CzrA is a bacterial transcriptional repressor of the helix-turn-helix type. The site considered here combines helix, strand and loop residues, with nonpolar side chains lying among polar and charged ones.

Target sequence: MFRYFNVMNPKITNNKEPLELLGDDALVLASECLRVMGHPTRIRIVEVLLQGEFTVGEVARICRLPAHQTTGHLRLMKNAGLLNSKRSGRSVYYSISDPRLPGLINCIRTNCQCNKQNQEI

The starting design is a helical minibinder of 85 residues: NEDDEGSSAARDQREFLAGLIDIARFSFLRALENGASFEEAREKALRMFAKVAKLNGASEKDFEKAYRRLKRELEKAYRRWKAAQ

Here is the predicted structure of the unmutated complex.
């Protein structure tokens, strides 16, 4: 029932639809997102920001990074449209703004485990 | 047993968790300022704390101690916040 929860018919739910290719605009957007996310530090920062909204100092502390490096990464990701920032009181907080990032991070976490070691499953 | 300031890993973990408590408390207060109920803000802060602490490899013992402290600090922060309203 678990991993193979398609229990009614074990093989295939097999609703095989025709392949629908992404449009050119979607390809460009996906490529830019992946280019920016192609850095281990930025992946870690997004993992953290999925847990909440944080200042540069808080992100740096959680990720154990120098503040100036953290500022550079946050600025780059914001300029690429992946993050927003907003002032709240005396501080500026960063948050995820790109709706694709939660799914991307989940995919990375799953595939990293599979790619690194022969995992059960 | 002594607090071994000589153990870089143990000191680093204590400082990390103390800082994470501060971060969670500020996140809790921001949620209240944005209209969350006490329970909503508390659950969000506690969940964030647990996930980040686990990502950073906190031992079960250190995590449980810090988690209990965080719960007390959130109650204290709520009373202060409420009194200021």
């Amino acid at each position: 029932m678990f991993r193979y929860f398609n229990v009614m018919n074990p093989k295939i739910t097999n609703n095989k639809e025709p392949l629908e290719l992404l449009g050119d605009d979607a390809l460009v957007l996906a490529s830019e997102c992946l280019r920016v996310m192609g850095h281990p530090t930025r992946i870690r920062i997004v993992e953290v920001l999925l847990q909440g909204e944080f200042t540069v100092g808080e992100v740096a502390r959680i990720c154990r990074l120098p503040a100036h490096q953290t500022t550079g990464h946050l600025r780059l990701m914001k300029n690429a449209g992946l993050l927003n920032s907003k002032r709240s009181g005396r501080s500026v907080y960063y948050s995820i703004s790109d709706p694709r990032l939660p799914g991307l991070i989940n995919c990375i976490r799953t595939n990293c485990q599979c790619n690194k070691q022969n995992q059960e499953i | 047993n002594e607090d071994d300031e000589g153990s870089s890993a143990a000191r680093d973990q204590r400082e990390f968790l103390a800082g994470l408590i501060d971060i969670a408390r500020f996140s809790f207060l921001r949620a209240l300022e944005n209209g969350a109920s006490f329970e909503e803000a508390r659950e969000k802060a506690l969940r964030m704390f647990a996930k980040v602490a686990k990502l950073n490899g906190a031992s079960e013992k250190d995590f449980e101690k810090a988690y209990r402290r965080l719960k007390r600090e959130l109650e204290k922060a709520y009373r202060r916040w409420k009194a200021a309203q």

All structures and outcomes below are predicted by a model, and none has been measured in an experiment.

## Variant 1: G19E

G19E, in binder helix 2, ranks lower than the start. The swap puts an acidic side chain where glycine has none, but the model cannot place either design reliably on CzrA, so contacts offer no explanation.

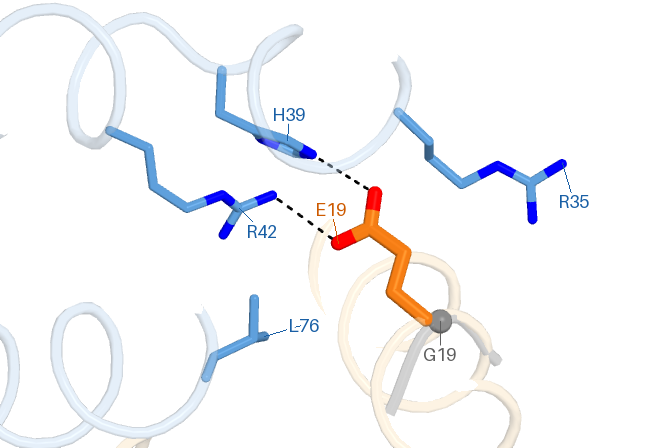
G19E, with the old binder overlaid on the new pose, the old residue in gray, the new in orange, and target Arg35, His39, Arg42 and Leu76 in blue. Here and below, any dashes link polar atoms that lie close in one sampled model; the description keeps to bonds found in a majority of the models.

## Variant 2: F16Q

F16Q, also in helix 2, is expected to reduce affinity. An aromatic ring gives way to a polar amide. Lost nonpolar surface may be responsible, although neither design docks with confidence.

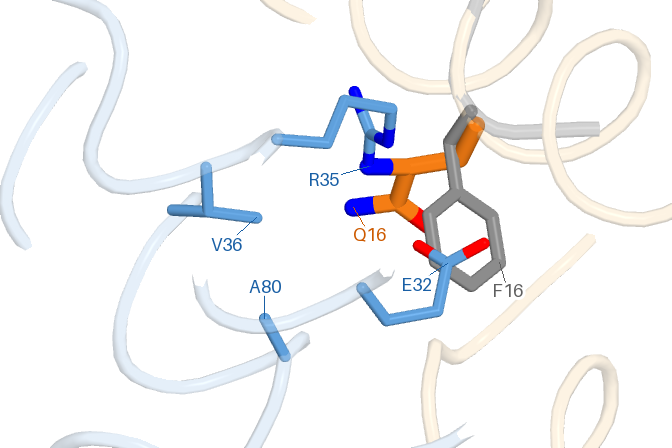
F16Q near target Glu32, Arg35, Val36 and Ala80, with the old binder overlaid on the new pose.

## Variant 3: N34Q

N34Q leaves the ranking about where it was. This helix 2 amide grows by one methylene group, and the glutamine makes no consistent contact with the target.

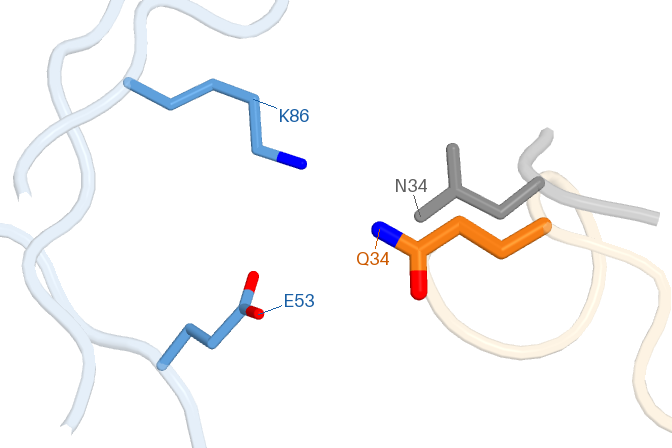
N34Q with target Glu53 and Lys86.

## Variant 4: R30M

With R30M, the design is less likely to bind, by the model. Helix 2 loses a charged hydrogen-bond donor, but the binding geometry is too uncertain to assign a cause. The start remains the running best.

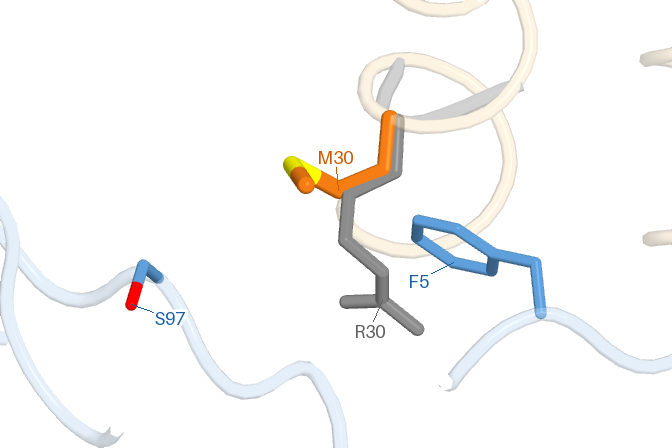
R30M near target Phe5 and Ser97, with the old binder superposed on the new pose.

## Variant 5: V52L

V52L, in helix 3, is expected to enhance affinity greatly and becomes the running best. The model now places the binder confidently, with its Leu52 nestled against target Val48, Gln51 and Ile62. Leucine reaches farther than valine and is better suited to a helix, and either property could help it settle on this largely nonpolar patch.

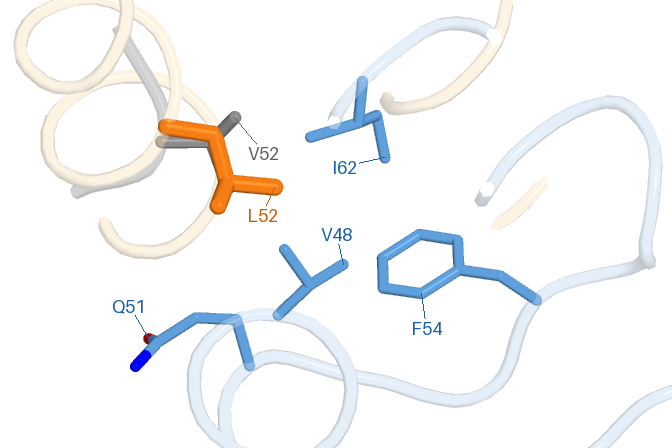
V52L with target Val48, Gln51, Phe54 and Ile62.

## Variant 6: F26R

F26R, in helix 2, ranks higher and is carried forward with V52L. The phenylalanine only grazes target Glu58, whereas arginine forms a salt bridge with it, probably a better use of a position facing a carboxylate. A backbone hydrogen bond also appears between binder Glu15 and target Arg61.

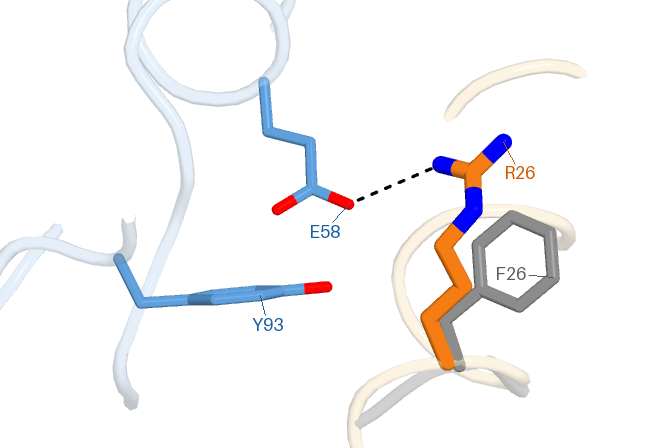
F26R beside target Glu58 and Tyr93.

## Variant 7: F16D

F16D ranks far lower than the running best. Binder Phe16 rests on target Ile62, and aspartate trades that contact for a salt bridge with target Arg64. The ion pair apparently cannot repay the lost hydrophobic packing, a reading that also fits the earlier result with glutamine.

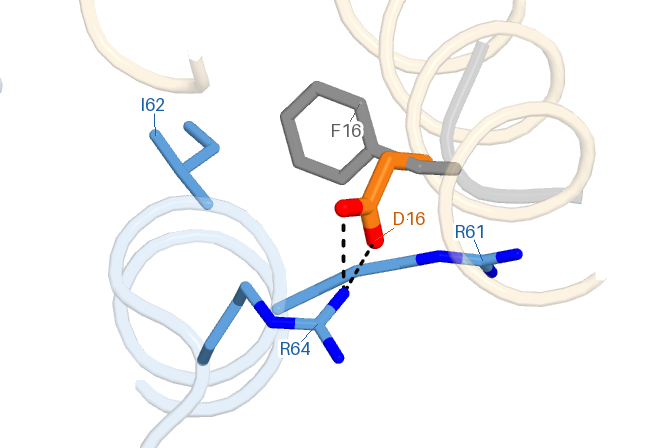
F16D with target Arg61, Ile62 and Arg64.

## Variant 8: R26Y

R26Y is expected to reduce affinity sharply. The salt bridge to target Glu58 disappears, and tyrosine merely brushes that residue, as phenylalanine did. Both aromatic residues fall behind arginine, which suggests that positive charge matters more here than bulk.

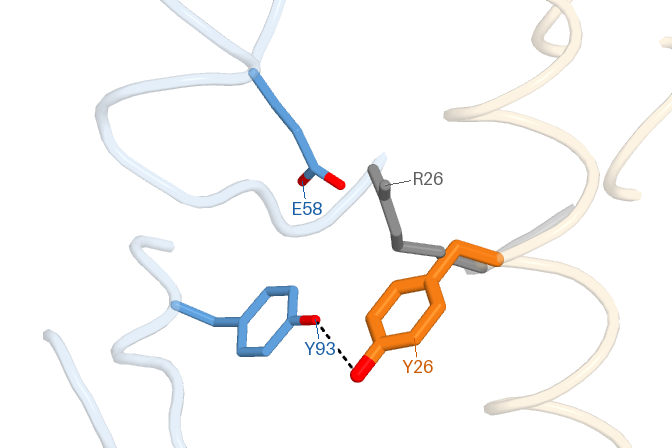
R26Y beside target Glu58 and Tyr93.

## Variant 9: L52P

L52P makes binding far less likely, by the model. Leucine's packing against target Val48, Gln51 and Ile62 gives way to a complex with no dependable arrangement. Proline lacks a backbone amide hydrogen, so it may distort helix 3 as well as shorten the side chain's reach.

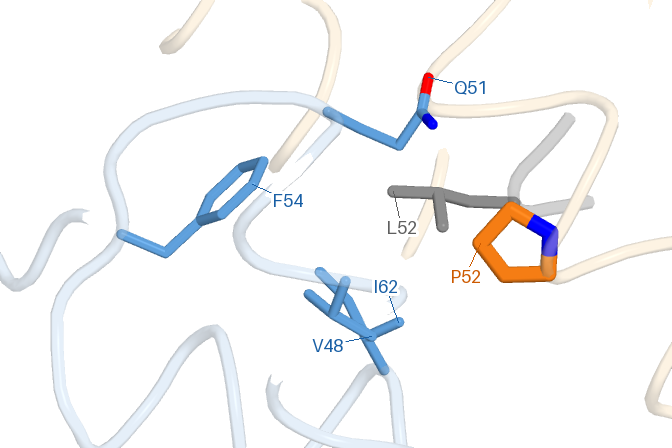
L52P with target Val48, Gln51, Phe54 and Ile62.

## Variant 10: K51N

K51N, in helix 3, is expected to enhance affinity and joins V52L and F26R in the running best. The binder's lysine simply lies against target Gln51, while asparagine keeps that contact and adds a hydrogen bond. Amides can both donate and accept such bonds, and this pairing plausibly explains the gain.

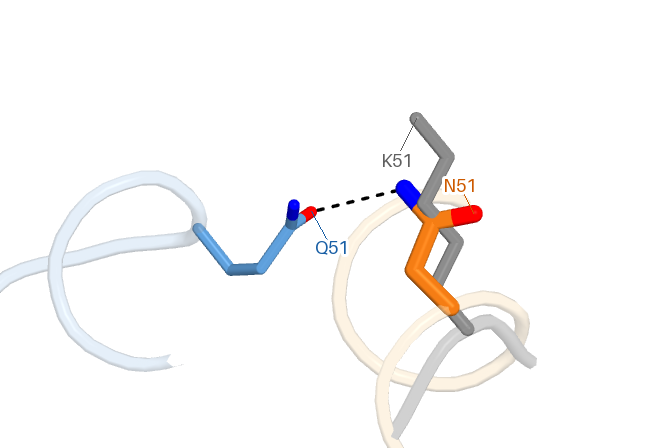
K51N beside target Gln51.

## Variant 11: L52R

L52R ranks far lower. In the running best, binder Leu52 sits against target Val48, Gln51, Phe54 and Ile62, but with arginine the model loses confidence in the placement. Burying a long, charged side chain among mostly nonpolar neighbors is probably too costly.

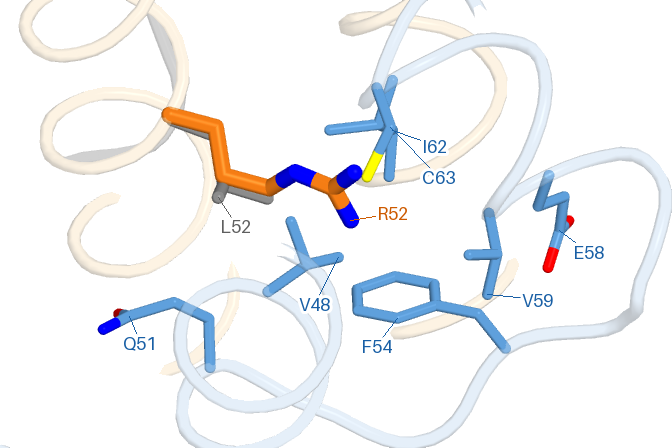
L52R laid onto the earlier design's pose, with target residues including Val48, Gln51, Phe54 and Ile62.

## Variant 12: K61R

K61R, in binder helix 4, leaves predicted affinity essentially unchanged and is not kept. The swap preserves the positive charge, and neither side chain engages the target consistently.

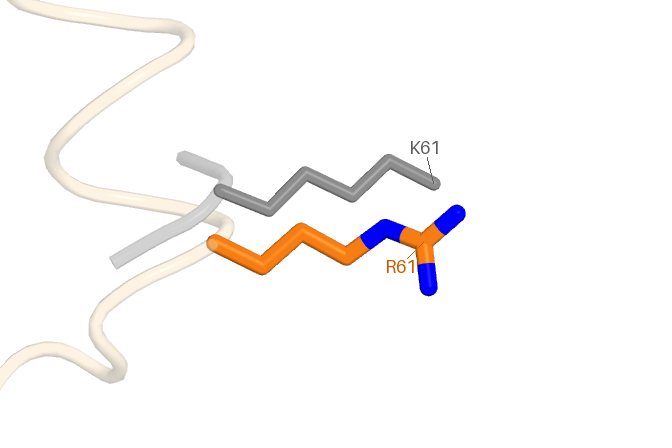
K61R, with no target residue close enough to draw.

## Variant 13: R30Q

R30Q ranks about level with the running best and is not adopted. Binder Arg30 forms a salt bridge with target Glu53, hydrogen-bonds to its backbone, and both leans on and hydrogen-bonds to target Tyr93. Glutamine only skims target Glu53, Ser88 and Tyr93. However, binder Arg26 picks up the Glu53 backbone bond and the packing against Tyr93, which may offset the loss.

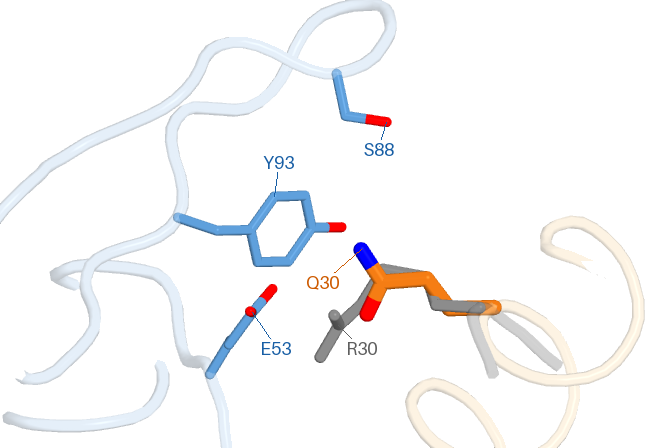
R30Q with target Glu53, Ser88 and Tyr93.

## Variant 14: W81F

With W81F, binding is about as likely as before, by the model. Neither aromatic residue at this helix 4 position holds a contact with the target. A salt bridge appears elsewhere, between binder Asp12 and target Arg64, without evident benefit, and the swap is set aside.

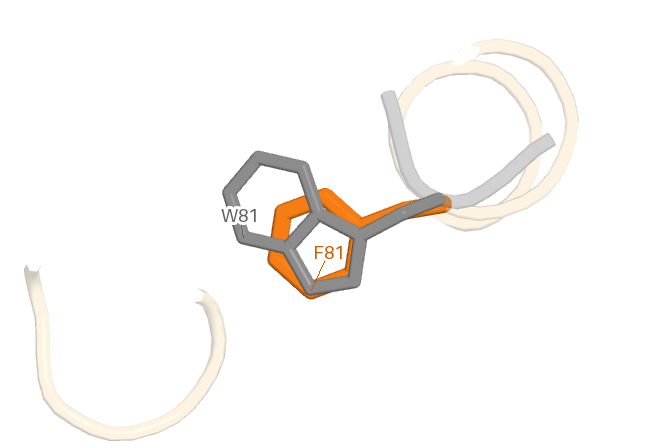
W81F, with no target residue near enough to show.

## Variant 15: I23F

I23F, in helix 2, is expected to reduce affinity greatly. Isoleucine fits against target Phe54, Glu58 and Ile62, whereas phenylalanine retains only Phe54. Binder Leu20 also loses its packing with target Ile62, as does binder Arg30 with target Tyr93. The ring seems too bulky for this space and may displace the helix.

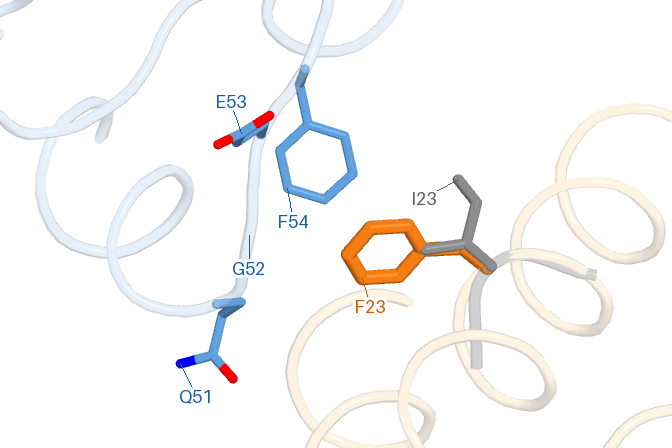
I23F near target Gln51, Gly52, Glu53 and Phe54, with the old binder overlaid on the new pose.

## Variant 16: R47E

R47E, in helix 3, makes no appreciable difference to the ranking and is not retained. Arginine has only marginal contact with target Gln51, and glutamate has no stable contact, which may be why the charge reversal is tolerated.

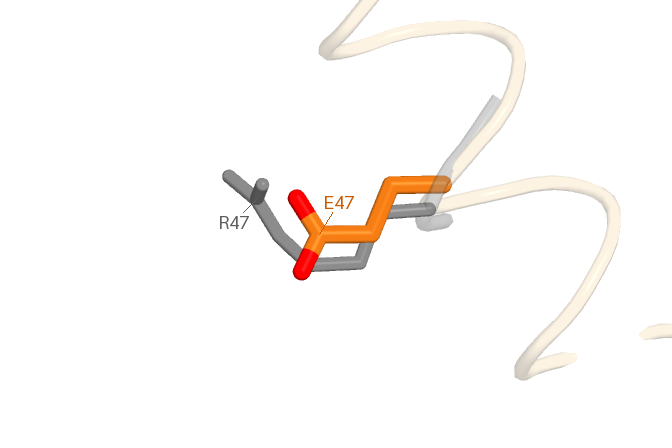
R47E, with no target residue within drawing distance.

## What CzrA asks of a binder

The best design overall is F26R/K51N/V52L, which ranks far higher than the start and has a confidently predicted interface.

Final sequence: NEDDEGSSAARDQREFLAGLIDIARRSFLRALENGASFEEAREKALRMFANLAKLNGASEKDFEKAYRRLKRELEKAYRRWKAAQ

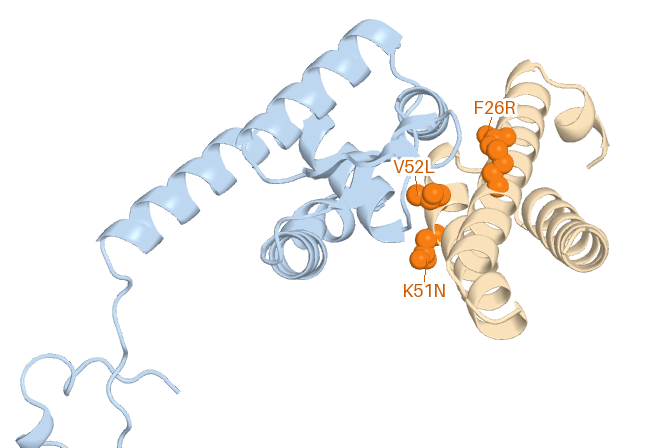
The final complex, with the target in pale blue, the binder in pale orange and the F26R/K51N/V52L side chains as orange spheres.

The predictions favor a closely fitted hydrophobic center built from binder helices 2 and 3. Binder Leu52 covers target Val48, Gln51, Phe54 and Ile62, binder Ile23 meets target Phe54, Glu58 and Ile62, and binder Phe16 adds further packing against Ile62. Binder Leu20, Met48, Leu55 and Asn56 also contact the target, though no variant tests them.

Around this center, the model prefers matched polar partners: arginine at binder position 26 for target Glu58, and asparagine at binder position 51 for target Gln51. Binder Arg30 engages target Glu53 and Tyr93, but glutamine serves about as well with Arg26 present. Methionine there ranks lower in the starting design, as does glutamate at binder position 19, both for unclear reasons.

The binder swaps that the predictions discourage are valine, proline or arginine at 52, a bulky ring at 23, polar or acidic residues at 16, and aromatic residues at 26. Those tried at 34, 47, 61 and 81, with little or no target contact, hardly matter. A new salt bridge is favored where it replaces a glancing contact, as at 26, but not where it costs hydrophobic packing, as at 16.